Q: The target here is a SnoaL-like domain-containing protein from Actinomycetes, and the binder is a nanobody of 120 residues. These are the two sequences, each numbered sequentially along its own chain.
Target: MTAPARTDAPLGTAGPARPASWQVQAEVQDFYARQMRLLDEGRAEEWAETFTEDGVFAQNVKPEPWRGRAEIAARMRVGLDRLAARPVTRRHWLGMLIVDEGEEPGTWRCRFYALVFEVPDGGDPRPHLSAPGEDLLVRGEDGRLRIRHRLVEHDGAV
Starting nanobody: QVQLQESGGGLVQPGGSLRLSCTASESISSFYTMGWYRQISGKERELVARINIGNGETDYSDSVKGRFTITRDNTKNTVYLQMNSLKRGDTAVYYCNADKGGVFDFFDIWGQGTQVTVSS
What kind of protein is the target, and where does the nanobody sit on it?

A: SnoaL-like domains are small folds in which helices pack against a curved sheet, often around a pocket. The site mixes oily target residues (M36, L39, F57, L94, A114, L129, V152) with charged ones (K62, R82, R86, R90, R150, E118). In the starting design, CDR3 does most of the work: F104 packs among the oily residues, D105 pairs with K62, and D99 and D108 pair with arginines. Every structure and outcome discussed here is computed; none comes from a binding experiment.

Q: The first trial combines two CDR3 mutations, V103Y and D105Y. How does the pair fare?

A: It is predicted to be damaging, so the starting nanobody remains the working design. V103 packs on the target's A114, L129, V152 and H154, while its backbone hydrogen-bonds to H92 and H154. D105 forms a salt bridge with K62 and a hydrogen bond with Q59. The variant has no reliable predicted pose, so its new contacts are unknown. Tyrosine's bulk at 103 and the lost charge at 105 may both matter, but the trial can't separate them.

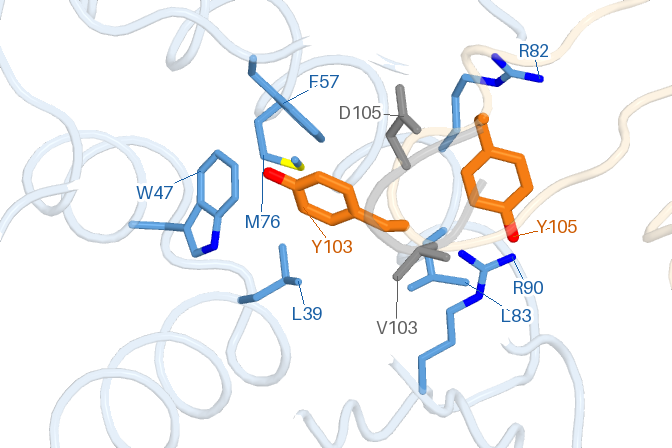
V103Y and D105Y laid onto the earlier design's pose, old side chains gray, new ones orange, and target residues including L39, F57, M76 and R90 blue. These views use one predicted model apiece and draw its polar contacts as dashes; only those that persist from model to model count as bonds in the text.

Q: Next is F104M, also in CDR3. What does methionine do there?

A: Predicted binding is weaker, and F104 stays. Its ring packs on target residues M36, L39, F57, H92, L94, R150 and V152, the broadest packing in the design. Methionine is oily too, but it is not aromatic, which may be why it is a poor substitute. The model gives no dependable pose to show what M104 touches.

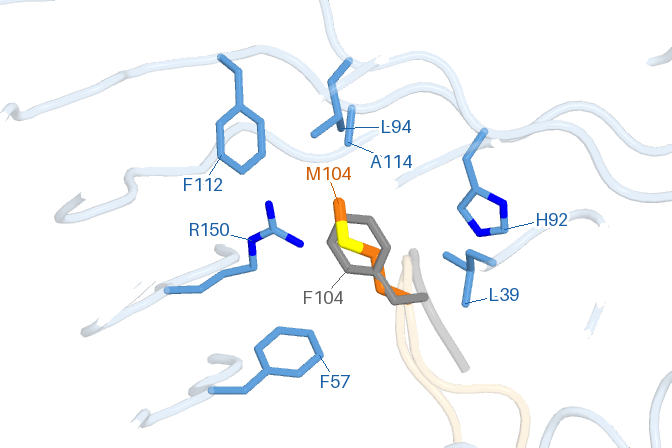
F104M in close-up, with target residues L39, F57, H92, L94 and R150 among those drawn.

Q: What about D108Y, near the end of CDR3?

A: This mutation is predicted to be damaging, and the working design is unchanged. D108 makes a salt bridge with the target's R82. Tyrosine carries no negative charge and can't replace that pairing, a likely reason for the drop, though the variant's own pose is too uncertain to read.

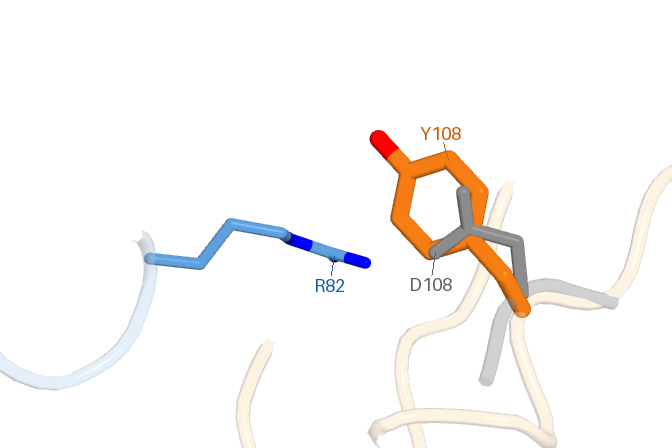
D108Y laid onto the earlier design's pose, with the target's R82.

Q: The next trial pairs G101H with F104E, both in CDR3. What happens?

A: Predicted affinity is lower, and neither mutation is kept. G101 only grazes R90, H128 and L129 on the target, whereas F104 fills the oily area around M36, L39 and F57. Putting a charged glutamate in that greasy setting is a plausible cause, but G101H came with it, and no trustworthy pose shows either new side chain at work.

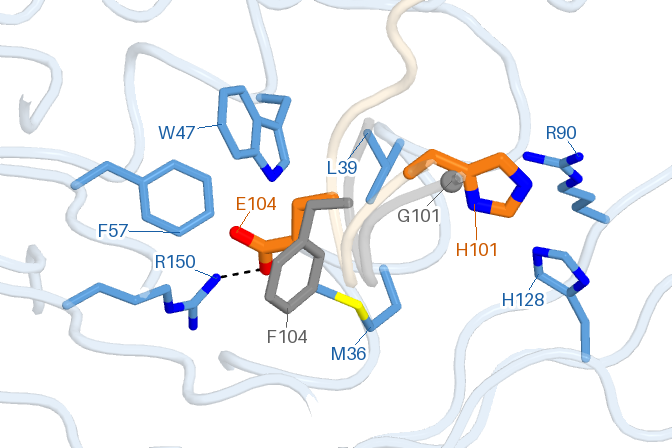
G101H and F104E in close-up, with target residues M36, L39, F57, R90 and H128 among those drawn.

Q: Moving to CDR1, how does T33P do?

A: It is predicted to be damaging, so T33 stays. That threonine makes only light contact with the target's R86, so lost contact explains little. Proline restricts the backbone, which might disturb the loop, but with no confident model of the variant this remains a guess.

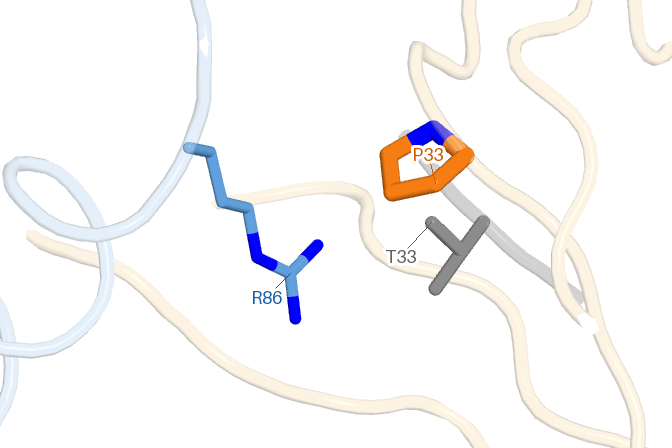
T33P in close-up, with the target's R86.

Q: Back in CDR3, G101L and F107E are tried together. Is the combination any use?

A: Predicted binding is weaker, and the working design stands. G101 has little contact to lose, while F107 packs on the target's V61 and K62. Glutamate gives up the aromatic ring that rests on V61, which may hurt. The blame can't be divided between the two mutations, and the new contacts can't be resolved.

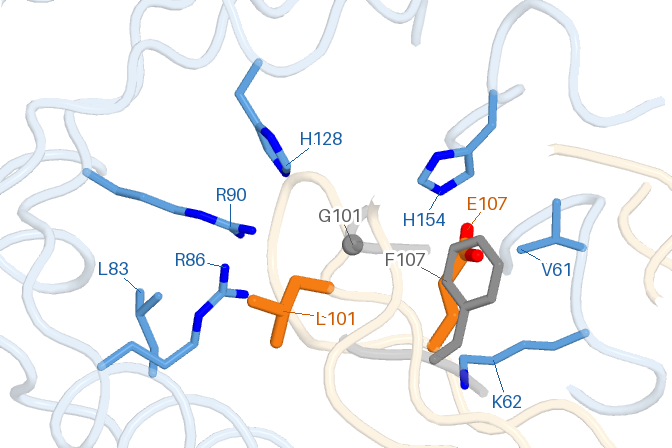
G101L and F107E in close-up, with target residues V61, K62, R86, R90 and H128 among those drawn.

Q: Now V103W on its own. Does a larger ring work at that position?

A: No, it is predicted to be damaging, and V103 is retained. Valine packs on A114, L129, V152 and H154 of the target. Tryptophan is far larger, and the space beside those residues may not admit it. The prediction offers no settled pose to check that against.

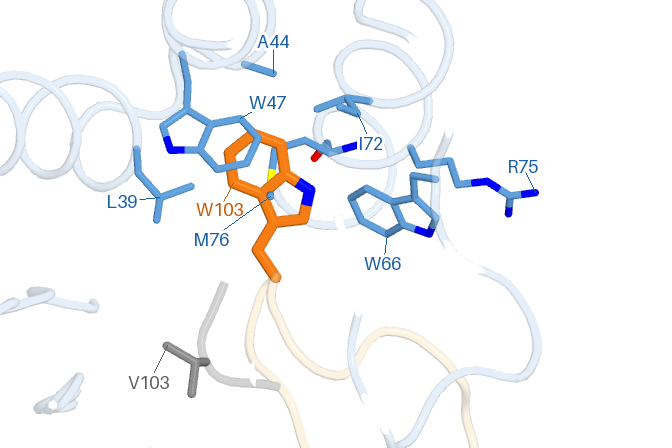
V103W laid onto the earlier design's pose, with target residues L39, W47, W66 and M76 among those drawn.

Q: G101E puts a glutamate where CDR3 has a glycine. How does that turn out?

A: It is predicted to be strongly advantageous, and E101 enters the working design. The glycine barely met the target; E101 forms salt bridges with R86 and R90 and both hydrogen-bonds to and packs on H128. Its negative charge suits the two arginines, which probably outweighs the nearby like charge of E118.

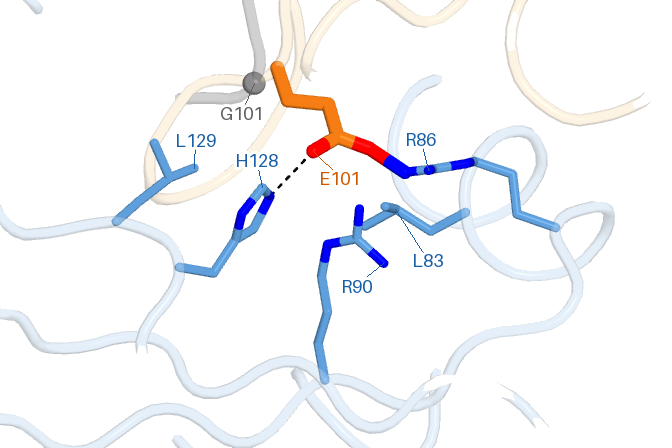
G101E in close-up, with target residues L83, R86, R90, H128 and L129.

Q: With E101 in place, three mutations come together: Y32G in CDR1, and F106H and F107W in CDR3. What is the verdict?

A: Predicted affinity is lower, and all three are dropped. Y32 packs on the target's R82 and R86, but G32 has no lasting contact. F106 packs on R82 and L83 and its backbone hydrogen-bonds to K62; H106 loses that bond and only brushes the target. W107 still packs on V61 and adds K62. The lost contacts at 32 and 106 may explain the result, though the trial doesn't isolate either.

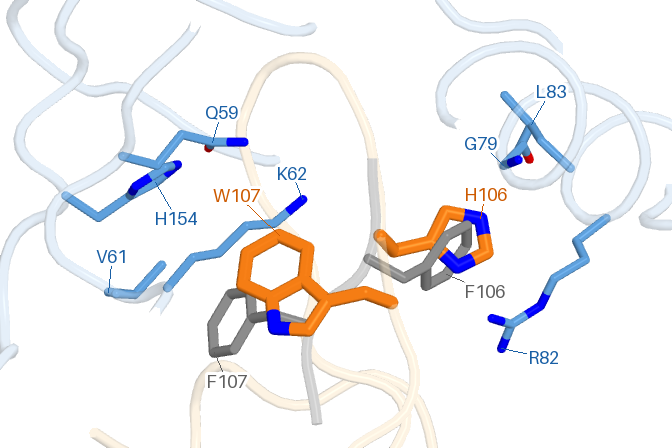
F106H and F107W in close-up, with target residues V61, K62, G79, R82 and L83 among those drawn.

Q: What if F106 becomes leucine instead, as F106L alone?

A: That is predicted to be damaging, and F106 stays for now. L106 still packs on the target's R82 and L83, but the backbone hydrogen bond to K62 disappears. Losing that bond is a reasonable suspect, since the side chain keeps its packing partners.

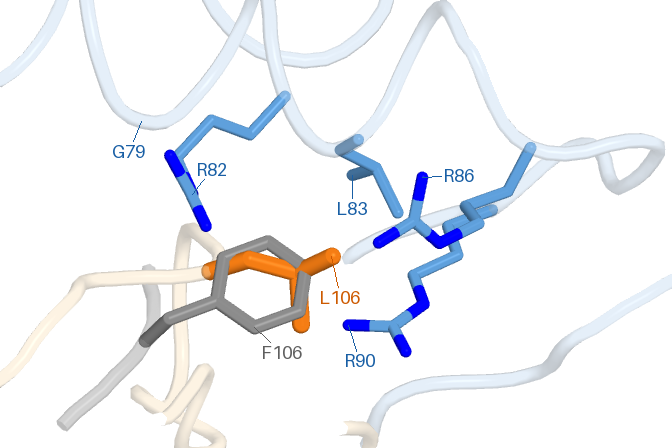
F106L in close-up, with target residues G79, R82, L83, R86 and R90.

Q: The next trial makes three small changes: Y32F and T33S in CDR1, and F107Y in CDR3. Do they help?

A: Together they are predicted to be advantageous, and all three join the working design. Yet their listed contacts don't change: position 32 still packs on the target's R82 and R86, position 107 still packs on V61, and position 33 still has no steady contact. The contacts therefore don't explain the gain, and no single mutation can claim it.

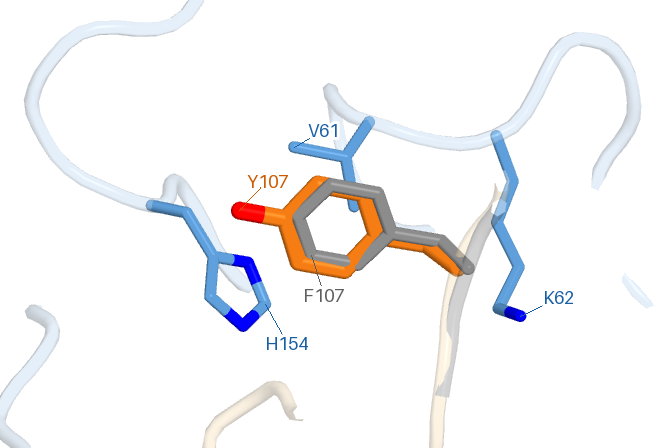
F107Y in close-up, with target residues V61, K62 and H154.

Q: Then F32Y, which restores the tyrosine in CDR1, is paired with E101P in CDR3. What does the prediction say?

A: Predicted binding is weaker, so F32 and E101 both remain. Y32 packs on the target's L83 and R86. P101 keeps only its packing on H128, losing the salt bridges to R86 and R90 and the hydrogen bond to H128. The missing negative charge is the likelier cause, although F32Y changed at the same time.

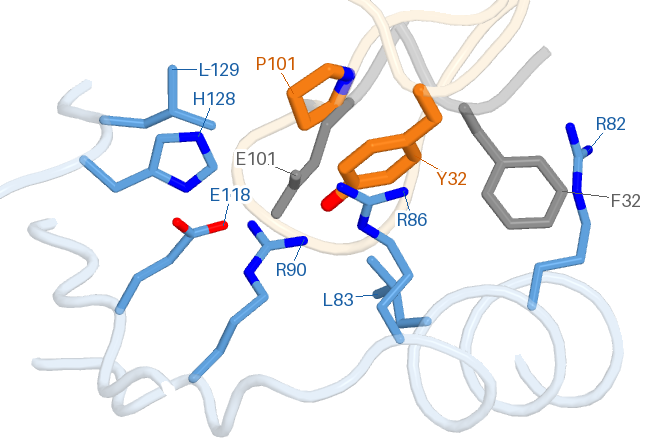
F32Y and E101P in close-up, with target residues R82, L83, R86, R90 and H128 among those drawn.

Q: Next door in CDR3, G102V swaps a glycine for valine. Can the loop take it?

A: It is predicted to be damaging, and G102 is kept. The glycine's backbone hydrogen-bonds to the target's R90; V102 loses that bond and packs on H154 instead. E101 also gives up its packing on L83 and R90. Perhaps the added side chain shifts this tight stretch of loop.

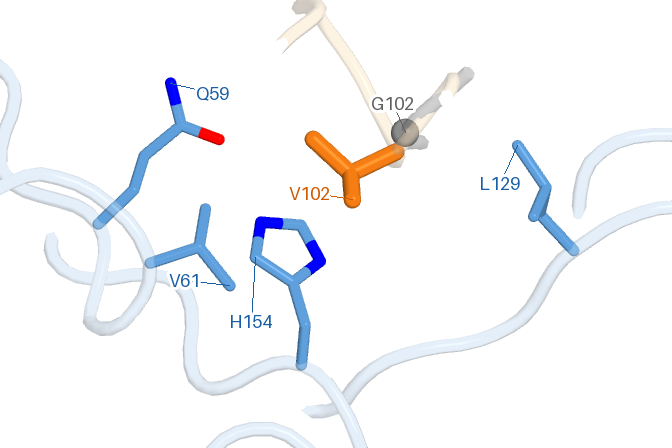
G102V in close-up, with target residues Q59, V61, L129 and H154.

Q: Three mutations involving acids follow: N52D in CDR2, with D99E and D108E in CDR3. Where does that leave the design?

A: They are predicted to be tolerated, with no real change, so the working design stays as it was. D52 gains a salt bridge with the target's R86, but E101 loses its own to the same arginine. E99 keeps the pairing with R82, and position 108 lacks a steady contact before and after. The result looks like one charge pairing traded for another.

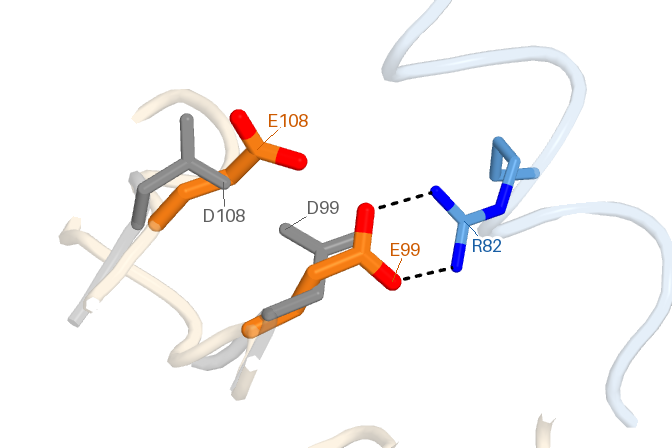
D99E and D108E in close-up, with the target's R82.

Q: And N52D by itself?

A: Predicted affinity is about level again, and N52D isn't carried forward. D52 pairs with the target's R86, while E101 loses its salt bridge there and its packing on L83 and R90. As before, the new charge pairing seems to be offset by the one lost.

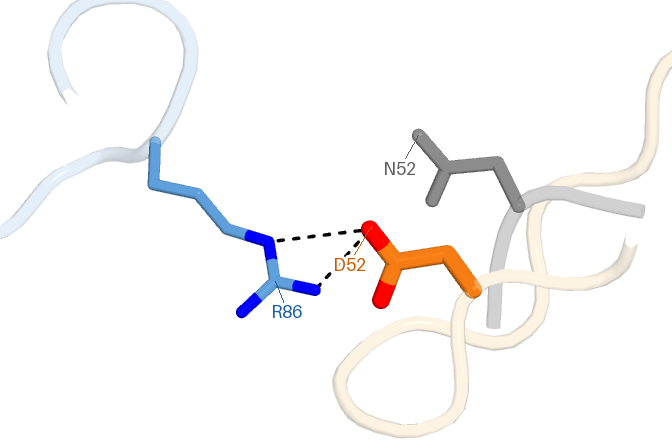
N52D in close-up, with the target's R86.

Q: Now N52D comes with F106L. What does the pair do?

A: Predicted binding is stronger, and both mutations enter the working design. D52 again pairs with the target's R86 at the expense of E101's link to it. L106 packs on R82 and L83 and, unlike in the earlier F106L trial, retains the backbone hydrogen bond to K62. That retained bond may be why leucine is acceptable here. S33 also gains a hydrogen bond to R82. Since N52D alone was neutral, the benefit appears to depend on the combination.

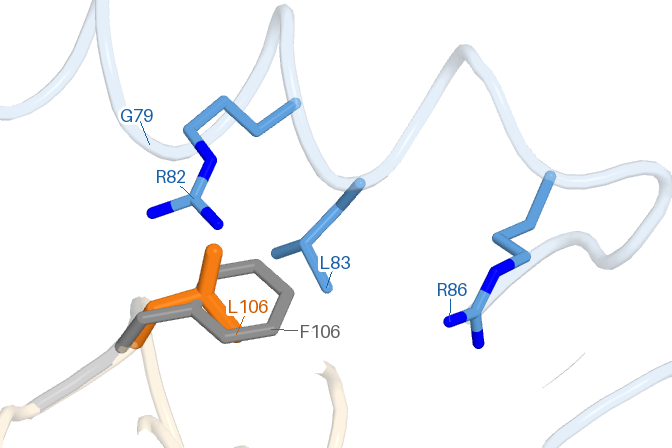
F106L in close-up, with target residues G79, R82, L83 and R86.

Q: What about F32W in CDR1 together with E101S and L106S in CDR3?

A: This set is predicted to be severely damaging, and none of it is kept. W32 packs on the target's R86 but loses L83 and the backbone hydrogen bond to R86. S101 packs on H128 without the salt bridge to R90. S106 keeps its backbone bond to K62 and gains a hydrogen bond to R82, but its packing on R82 and L83 is gone. Lost charge and lost oily surface could both contribute; the trial doesn't apportion them.

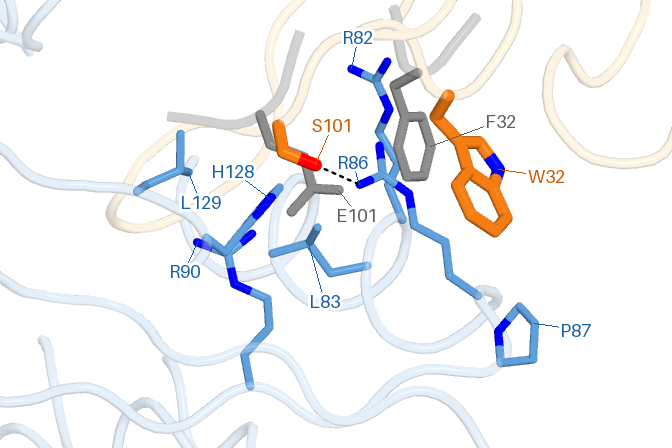
F32W and E101S in close-up, with target residues R82, L83, R86, R90 and H128 among those drawn.

Q: And F32L in CDR1 with D105W in CDR3?

A: Predicted affinity is much lower, and the working design holds. L32 packs only on the target's R86, without L83 or the backbone bond. W105 packs on K62, W66 and M76, but the salt bridge to K62 and hydrogen bond to Q59 vanish. Packing alone may not make up for the acid's charge, though F32L may share the blame.

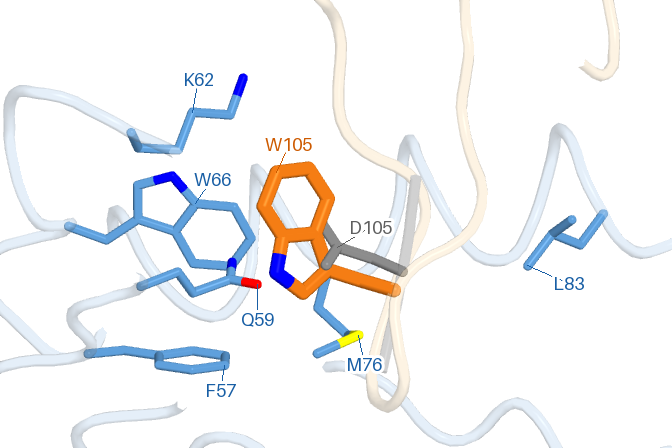
D105W in close-up, with target residues F57, Q59, K62, W66 and M76 among those drawn.

Q: Which design comes out on top, and how does it differ from the start?

A: The best is the one carrying Y32F, T33S, N52D, G101E, F106L and F107Y. Its predicted binding is far stronger than the starting nanobody's, and its modelled interface is confident.
Best design: QVQLQESGGGLVQPGGSLRLSCTASESISSFFSMGWYRQISGKERELVARIDIGNGETDYSDSVKGRFTITRDNTKNTVYLQMNSLKRGDTAVYYCNADKEGVFDLYDIWGQGTQVTVSS

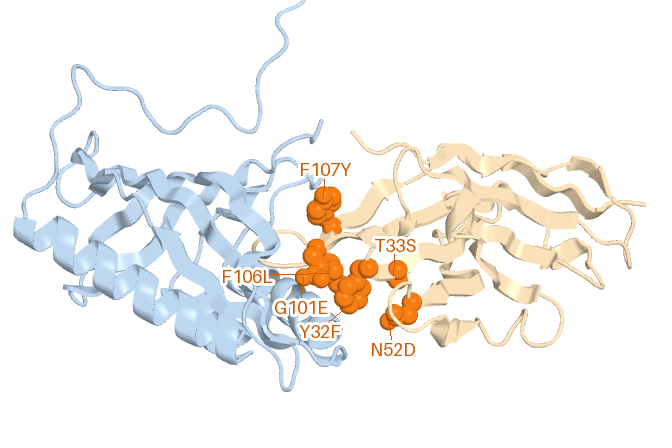
The whole complex, target pale blue and binder pale orange, with the side chains that differ from the start shown as orange spheres.

Q: So what does this target want from a binder?

A: The predictions favor a CDR3 that combines oily packing with well-placed acids. At 104, keep phenylalanine for the pocket around M36, L39, F57 and L94; methionine fared worse, as did glutamate in a pair. At 103, keep a small oily residue such as valine, since tryptophan was unfavorable alone and tyrosine in combination.

Acids suit the basic patches. Glutamate at 101, facing R86 and R90, brought the clearest single gain, and both later sets that removed it lost ground. Aspartate at 105 answers K62, and both sets that replaced it with an aromatic did worse. Position 99 pairs with R82 as aspartate or, in a neutral set, glutamate. An acid at 52 can reach R86, but was neutral alone.

Keep glycine at 102, and avoid proline at 33. At 106, an oily side chain with its backbone bonded to K62 looks best, though leucine's value depended on context. At 32 and 107, aromatic residues appear in the best design, but those positions were tested only in combinations, so that preference is tentative.